Side-chain replacements in an antibody against an XRE-family transcriptional regulator

The starting design is an antibody Fv modelled against an XRE-family transcriptional regulator from Cyanophyceae. All structures and binding effects described here are computed, and none has been measured.

Target sequence: MDMLLERKPLIRWKLRELMARKRVSIRKLAELTGMHRNSINHLRDFDVLPQVGAETLEKLCRALQCTPSDLIEYIPEPEEEQI

Starting design: VH: QVQLQESGPGLVKPSETLSLTCTVSGGSSPGSIYVDGWIRQPPGKGLEWIGSITQSGTTYYNPSLKSRVTISVDTSKNQFSLKMNSMTAADTAVYYCARVELRYISGYSPYSRITLVYWGQGTLVTVSS VL: QSALTQPPSVSGAPGQRVAISCTGSSANIGAGYYVHWYQQLPRTAPKLLIYGDSRRPSGVPDRFSGSQSGTSASLVITGLQPEDEADYFCQSGDRRLRAIVFGTGTKVTVL

In silico complex, binder last:
Amino acid sequence: MDMLLERKPLIRWKLRELMARKRVSIRKLAELTGMHRNSINHLRDFDVLPQVGAETLEKLCRALQCTPSDLIEYIPEPEEEQI
Amino acid sequence: QVQLQESGPGLVKPSETLSLTCTVSGGSSPGSIYVDGWIRQPPGKGLEWIGSITQSGTTYYNPSLKSRVTISVDTSKNQFSLKMNSMTAADTAVYYCARVELRYISGYSPYSRITLVYWGQGTLVTVSS
Amino acid sequence: QSALTQPPSVSGAPGQRVAISCTGSSANIGAGYYVHWYQQLPRTAPKLLIYGDSRRPSGVPDRFSGSQSGTSASLVITGLQPEDEADYFCQSGDRRLRAIVFGTGTKVTVL
């Protein structure tokens, strides 16, 4: 498979994109959540849903002023015939 | 550091075959995977992917060009090549070779990887009678 | 008609913010293909600027950021600098065309 034709998993973790869109740095998010910078950087580096619990999602949503649906996206397979 | 250089004629007559070679120096990092490819750009216009070839020799071609394009690799010379038949004036463009490399960083999340893309400098190919 | 459409040009003064849209479809960006962005300085080869929708290669300043939503993607440049004057292209896979497709390109002009 051509690496430029790689497709994302159907369940997406969007922390990196949301932090960029809201202009929130690792340092700032760590400050706002009370989490260590290493934990924030680790979570930010996933494209796939990481192991996160409700408390962590609540901290992120509060800090980023977002909902869980801004962090987790389901992209269903298209209904059209594929190739 | 990986470097790519295109070579081949800059002028091709209509209906003839274009033959370009890309020489790769520096080599990719051990344990990385890569795909090599050709992209063209008509003067003042956008980029068009022509095709790609994997390390195992599997080829992928732009369907609009597939009938007249062949990409091959010569691992003994660190080269990969493009042949395009039946050239017309519409094929006048700068032709680039490129390598896409995935490199996994030790100590990062298993979902972390770095994408590197190396481009040749480009070579203008003019199709003119 | 291109599979990925970008505005032909955008402009801004030094220090300002500009955004470049990349409008695709359910066959490409909407099918889950990653979006990559390339910067092409005048008379040079393209250079990878953003990969995997939003990731920056080493050496790319953090004033460049990428995002994807639905069938579209966006490249944002903050703190615009004179050296940012270039052409910018998005890129995606396309399932219907069975090809790698590039956006139509956007010229960024720094005023």

Numbering runs sequentially along each chain and follows no antibody scheme. The binder lies along the target's N-terminal loop, with nonpolar side chains around target Met3, Leu4 and Leu5 and polar contacts from Glu6 to Lys8. Both chains also reach target Asp45 to Val48, and the light chain meets a target helix at Arg16. Each variant is made from the best design so far, called the incumbent.

The first variant has aspartate in place of light-chain Ser26, which has no steady partner, and glycine in place of light-chain Ser54, which rests against target Arg16. Carrying both, the binder is predicted to attach less firmly. No reliable pose emerges, so contacts cannot explain the loss.

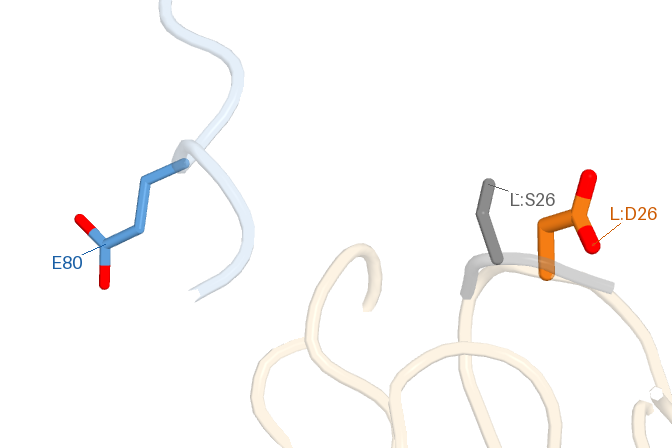
Aspartate in place of light-chain Ser26 is shown with target Glu80, with the old side chain gray, the new one orange and the target blue. The close-ups each come from a single predicted structure, whose polar contacts are dashed; some don't hold up in repeat predictions, and the text doesn't count them.

Next, glutamate replaces heavy-chain Val35, which touches target Asp2 and Met3, and valine replaces light-chain Tyr34, which lies against target Glu6 and Lys8 and hydrogen-bonds to Asp47. In predicted binding, this variant is impaired. Its placement is uncertain, but burying a charge or removing the aromatic ring could each be costly.

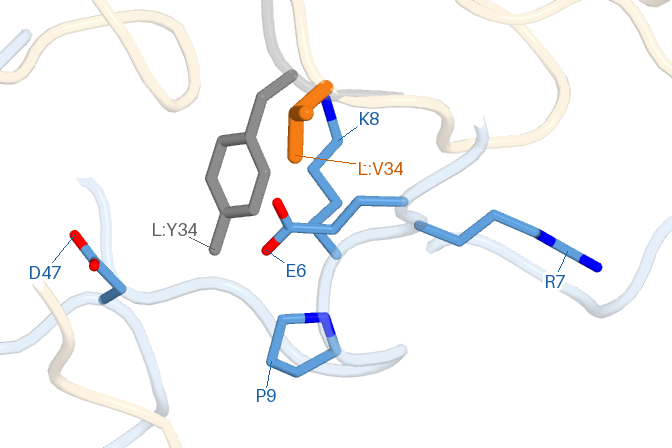
Valine in place of light-chain Tyr34 is shown with target Glu6, Lys8 and Asp47.

Threonine in place of heavy-chain Ser52 comes with asparagine in place of heavy-chain Ser112. The serines hydrogen-bond to target Asp2 and Asp45, respectively. As modelled, the variant may well bind about as tightly as the incumbent, which stays. Threonine leans on target Asp2, while asparagine only grazes Asp45 and Phe46, suggesting that neither hydrogen bond is essential.

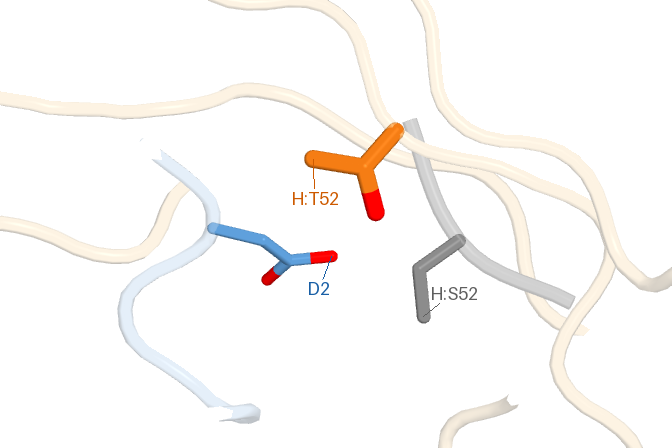
Threonine in place of heavy-chain Ser52 is shown with target Asp2.

Isoleucine now replaces the unengaged light-chain Ser26, and aspartate replaces light-chain Ser54 beside target Arg16. With this pair, the binder is expected to attach more firmly, and it becomes the incumbent. The aspartate forms a salt bridge with target Arg16, the isoleucine brushes target Pro78 and Glu80, and light-chain Arg95 gains a bridge to target Glu77. Charge pairing is a plausible reason, though neither replacement is tested alone.

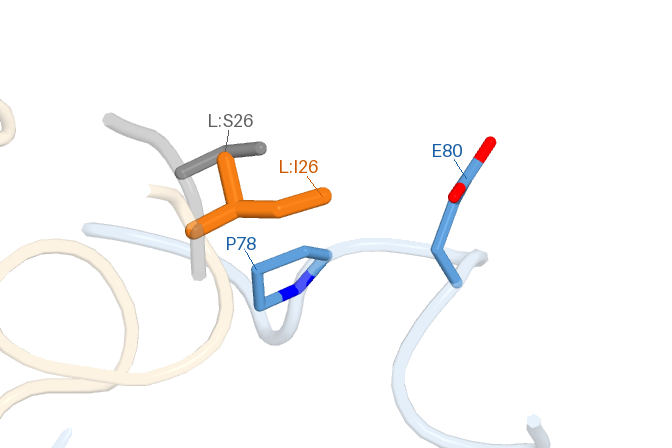
Isoleucine in place of light-chain Ser26 is shown with target Pro78 and Glu80.

The next variant puts glutamate in place of heavy-chain Leu102, which contacts target Met3, and serine in place of light-chain Asp54, the partner of target Arg16. Its computed binding is impaired. The glutamate still reaches target Met3 but sits near the negative Glu6, and the serine scarcely meets Arg16. Repulsion and the lost salt bridge probably both contribute.

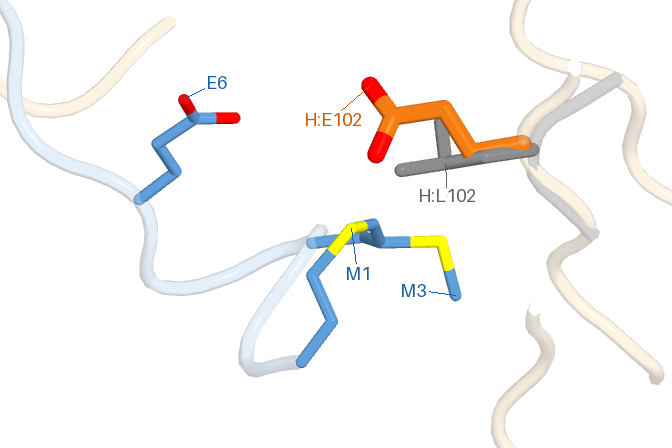
Glutamate in place of heavy-chain Leu102 is shown with target Met1, Met3 and Glu6.

Aspartate replaces light-chain Tyr34, which spans target Glu6, Lys8 and Asp47, while isoleucine replaces light-chain Gln91, in faint contact with target Leu4. Taken together, these are predicted to make binding far weaker than the incumbent's. There is no dependable pose, but a short acid seems a poor substitute for a ring lying between acidic target residues.

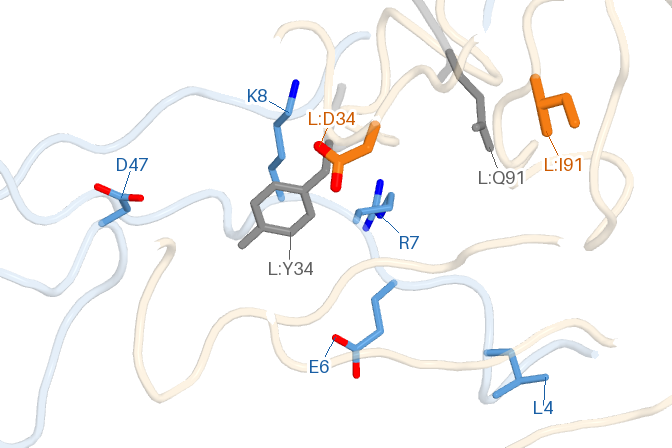
Aspartate and isoleucine in place of light-chain Tyr34 and Gln91 are shown with target Leu4, Glu6, Lys8 and Asp47.

Asparagine replaces light-chain Arg55, which bridges to target Asp45 and Asp47, and glutamate replaces light-chain Arg95, which pairs with target Glu77 and lies by Pro78 and Arg7. Carrying these, the binder is expected to attach far less firmly. The complex cannot be placed with confidence, though losing positive charges that face target acids is a likely cause.

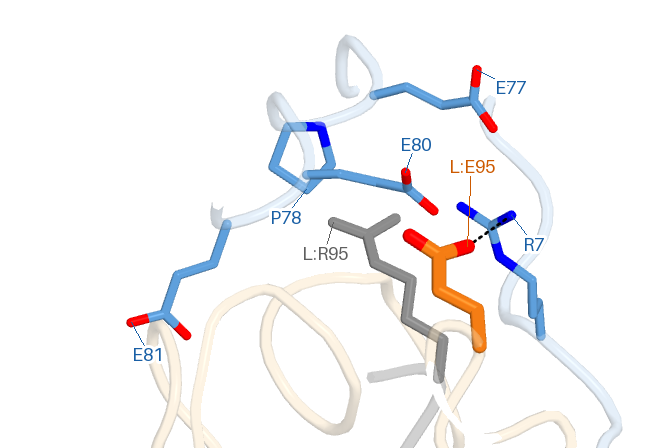
Glutamate in place of light-chain Arg95 is shown with target Arg7, Glu77 and Pro78.

Asparagine in place of light-chain Arg55 returns, now with serine in place of light-chain Ile26, which skims target Pro78 and Glu80. Predicted binding is greatly impaired, again without a trustworthy pose. The shared replacement points to light-chain Arg55 and its hold on target Asp45 and Asp47, although neither variant isolates it.

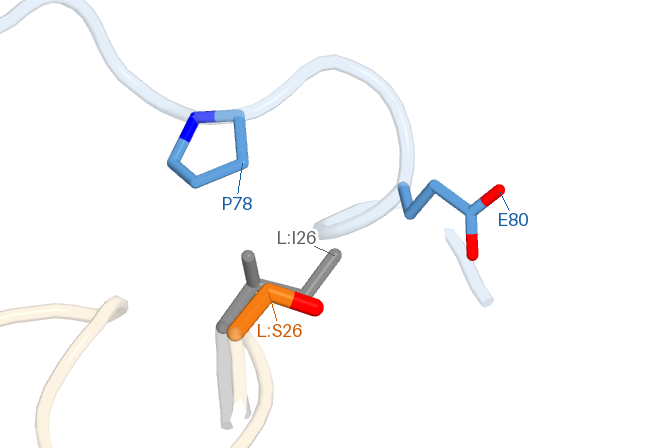
Serine in place of light-chain Ile26, laid onto the incumbent's pose, is shown with target Pro78 and Glu80.

Arginine replaces heavy-chain Leu102, against target Met3, and tyrosine replaces light-chain Arg98, which now lacks a steady contact. By prediction, this variant may well bind more tightly than the incumbent, and both replacements are carried forward. The arginine keeps target Met3 and adds a salt bridge to Glu6, while the tyrosine settles against target Leu5. Arginine probably suits this site because its hydrocarbon stem can cover the methionine while its charged tip reaches the acid.

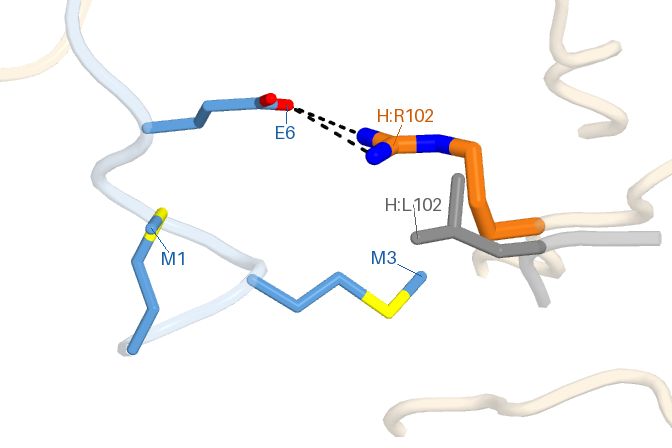
Arginine in place of heavy-chain Leu102 is shown with target Met1, Met3 and Glu6.

Valine then replaces heavy-chain Arg102, the partner of target Met3 and Glu6, and isoleucine replaces light-chain Arg96, which grazes target Gln82. So changed, the binder is predicted to attach less firmly. Valine retains only the methionine contact, and isoleucine finds no steady partner. The missing salt bridge is the likeliest explanation.

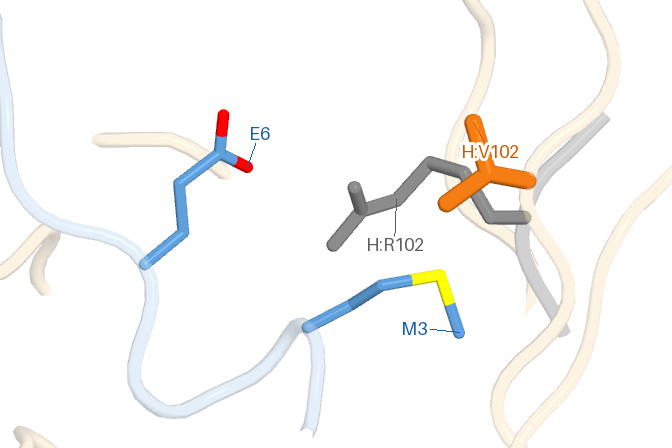
Valine in place of heavy-chain Arg102 is shown with target Met3 and Glu6.

Another variant has isoleucine in place of the same heavy-chain Arg102 and histidine in place of heavy-chain Ser112, which hydrogen-bonds to target Asp45. Modelled binding is impaired. Histidine preserves that bond and presses against Asp45, while isoleucine touches target Met3 without engaging Glu6. This again suggests that nonpolar contact alone does less than arginine here.

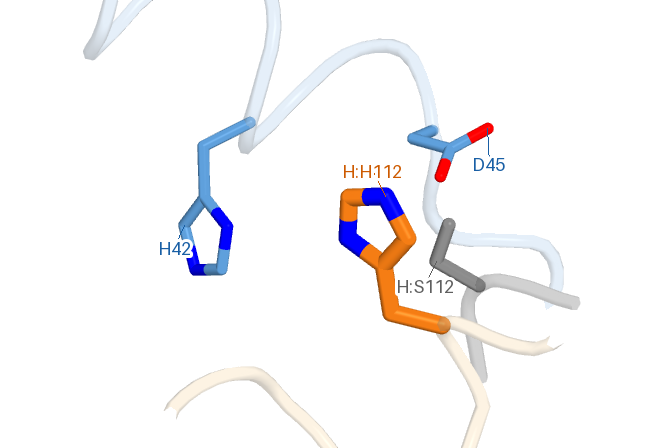
Histidine in place of heavy-chain Ser112 is shown with target His42 and Asp45.

Leucine replaces heavy-chain Tyr111, which covers target Phe46 and Val48, and lysine replaces light-chain Arg95, paired with target Glu77 near Arg7. As computed, the variant may well bind less tightly than the incumbent. Leucine keeps the tyrosine's partners and adds target Asp47, but lysine loses Glu77 while staying near Arg7. Heavy-chain Arg113 also loses its bridge to target Glu6, so weaker charge pairing may be responsible.

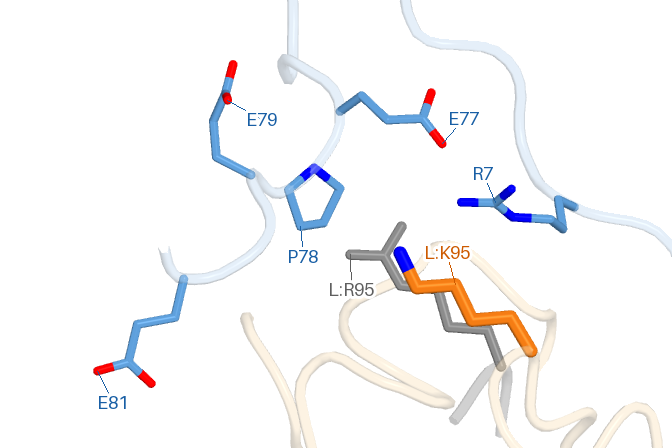
Lysine in place of light-chain Arg95 is shown with target Arg7, Glu77 and Pro78.

Proline replaces light-chain Gly32, whose backbone hydrogen-bonds to that of target Lys8, and lysine replaces light-chain Tyr34, against target Glu6, Lys8 and Asp47. With both, the binder is expected to attach far less firmly. No reliable structure results. Proline restricts the backbone and lacks an amide hydrogen, and lysine lacks the flat ring, so either could disrupt the fit.

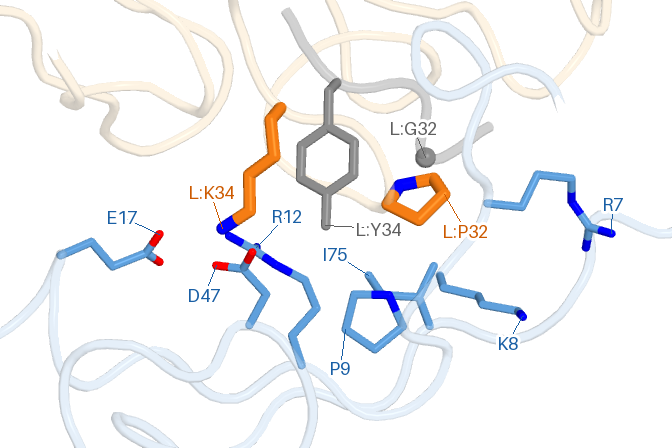
Lysine and proline in place of light-chain Tyr34 and Gly32 are shown with target Arg7, Lys8, Pro9 and Asp47.

Histidine in place of heavy-chain Arg113 accompanies serine in place of light-chain Asp54. The old residues form salt bridges with target Glu6 and Arg16, respectively. In predicted binding, this variant is severely impaired. Histidine hardly reaches Glu6, and serine offers Arg16 a hydrogen bond without a countercharge. Giving up both bridges plausibly accounts for the large loss.

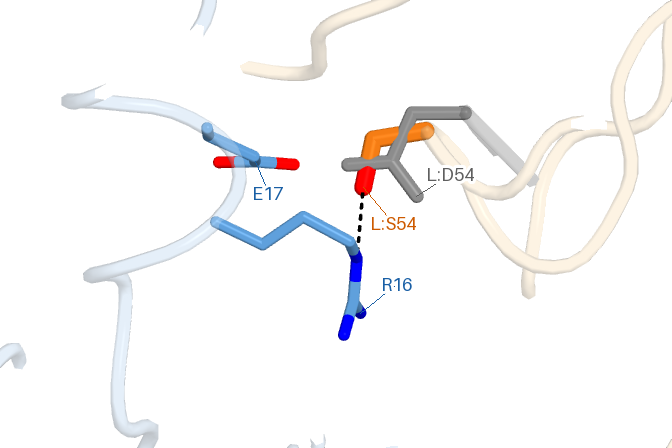
Serine in place of light-chain Asp54 is shown with target Arg16 and Glu17.

Lysine replaces light-chain Arg55, which lies against target Arg16, bridges to Asp45 and Asp47 and bonds to the Asp45 backbone. Aspartate also replaces light-chain Gly93, which skims target Leu5. Taken as a whole, the variant is predicted to bind far less tightly than the incumbent. The pose shifts, and lysine keeps target Asp47 but loses Asp45, while the new aspartate meets target Leu4 and Leu5 and bonds to the latter's backbone. Lysine may be unable to reproduce arginine's broad bonding, or the aspartate may displace the target loop.

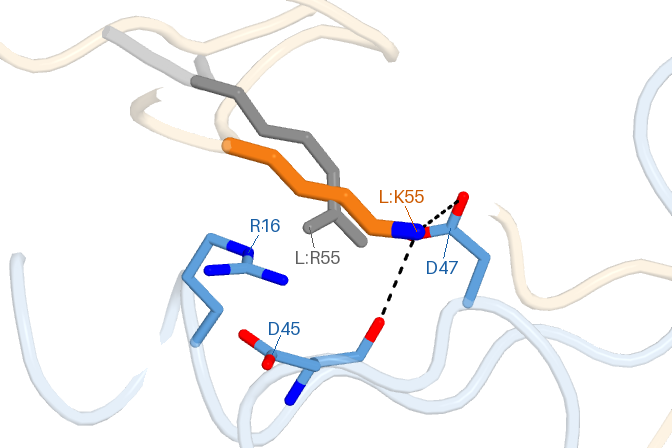
Lysine in place of light-chain Arg55 is shown with target Arg16, Asp45 and Asp47.

Lysine in place of heavy-chain Tyr60, which brushes target Asp2, comes with tryptophan in place of light-chain Asp54, paired with target Arg16. Carrying these, the binder is expected to attach with about equal firmness, and the incumbent stays. Lysine remains marginal, while tryptophan lies across target Arg16 and Asp45. Its broad ring may compensate for the lost salt bridge.

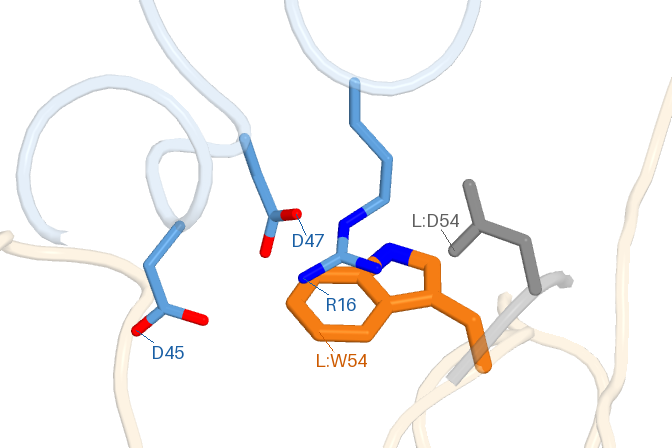
Tryptophan in place of light-chain Asp54 is shown with target Arg16, Asp45 and Asp47.

Isoleucine replaces light-chain Gly32, the backbone partner of target Lys8, and leucine replaces light-chain Ile100, against target Leu4. Computed binding is impaired. Both contacts survive and the new isoleucine adds target Arg7, so the local contacts do not explain the result. Heavy-chain Val100 and Arg102 lose target Met3, which hints at a disturbed fit further along the loop.

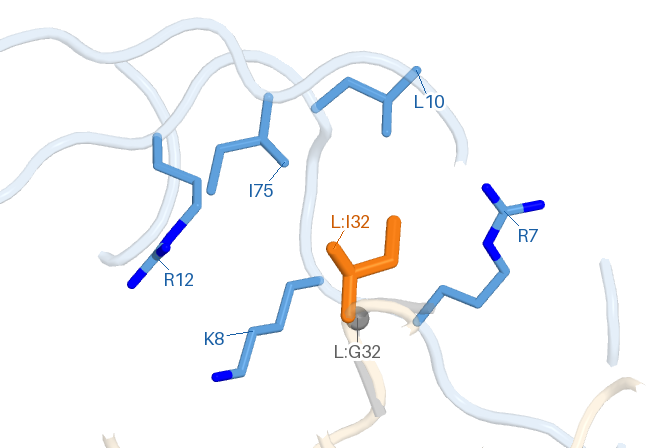
Isoleucine in place of light-chain Gly32 is shown with target Arg7, Lys8 and Leu10.

Phenylalanine replaces light-chain Tyr33, which rests on target Leu5 and Arg7, and leucine replaces light-chain Arg95, which bridges to target Glu77 but lies near the positive Arg7. As modelled, this variant may well bind more tightly than the incumbent, and both replacements are kept. Phenylalanine holds the same partners, leucine lies against target Arg7 and Ile83, and light-chain Ile26 and Arg96 gain target Gln82 and Ile83, respectively. Reduced repulsion and closer packing may outweigh the lost bridge.

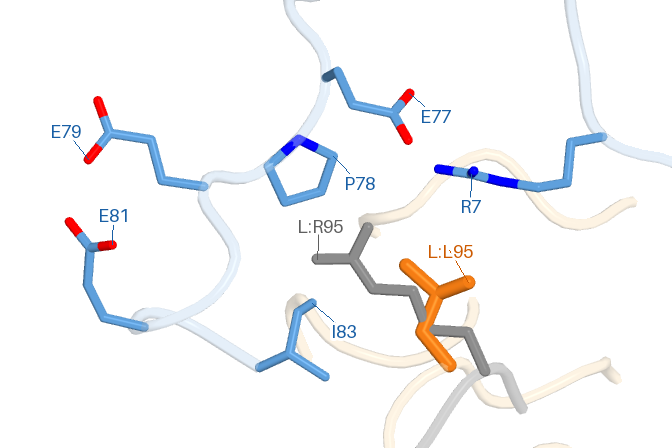
Leucine in place of light-chain Arg95 is shown with target Arg7, Glu77 and Ile83.

That variant is the best design overall: VH: QVQLQESGPGLVKPSETLSLTCTVSGGSSPGSIYVDGWIRQPPGKGLEWIGSITQSGTTYYNPSLKSRVTISVDTSKNQFSLKMNSMTAADTAVYYCARVERRYISGYSPYSRITLVYWGQGTLVTVSS VL: QSALTQPPSVSGAPGQRVAISCTGSIANIGAGFYVHWYQQLPRTAPKLLIYGDDRRPSGVPDRFSGSQSGTSASLVITGLQPEDEADYFCQSGDLRLYAIVFGTGTKVTVL

It differs from the start by heavy-chain Arg102 and light-chain Ile26, Phe33, Asp54, Leu95 and Tyr98. Its predicted binding is far better than the starting design's, with moderate confidence in the modelled interface.

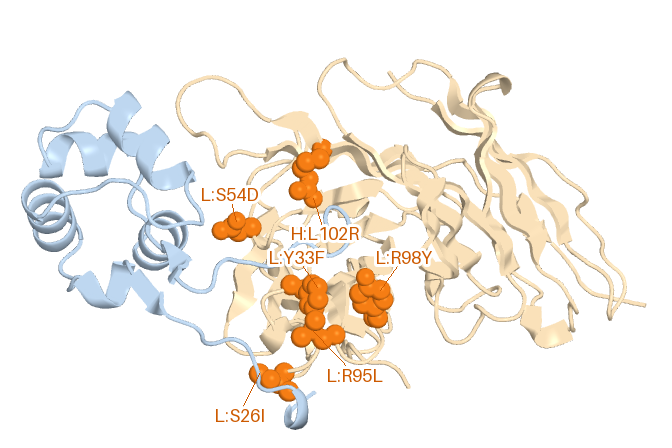
The whole final complex is shown with the target pale blue, the binder pale orange and the side chains that differ from the start as orange spheres.

The predictions favor a binder that surrounds target Met3, Leu4 and Leu5 with nonpolar side chains, here heavy-chain Ile33, Val35 and Val100 and light-chain Phe33 and Ile100, and matches the charges nearby. That means arginine at heavy-chain 102 and 113 for target Glu6, and at light-chain 55 for target Asp45 and Asp47. They also favor keeping light-chain Gly32 and Tyr34 beside target Lys8. Aspartate, or perhaps tryptophan, suits light-chain 54 against target Arg16, and nonpolar residues at light-chain 26 and 95 appear to suit the target's C-terminal stretch.

The predictions disfavor an acid facing target Glu6, shorter substitutes for the arginines that hold target Glu6, Asp45 and Asp47, and loss of the light-chain Tyr34 ring. Because every variant pairs its replacements, each preference at a single position remains an inference.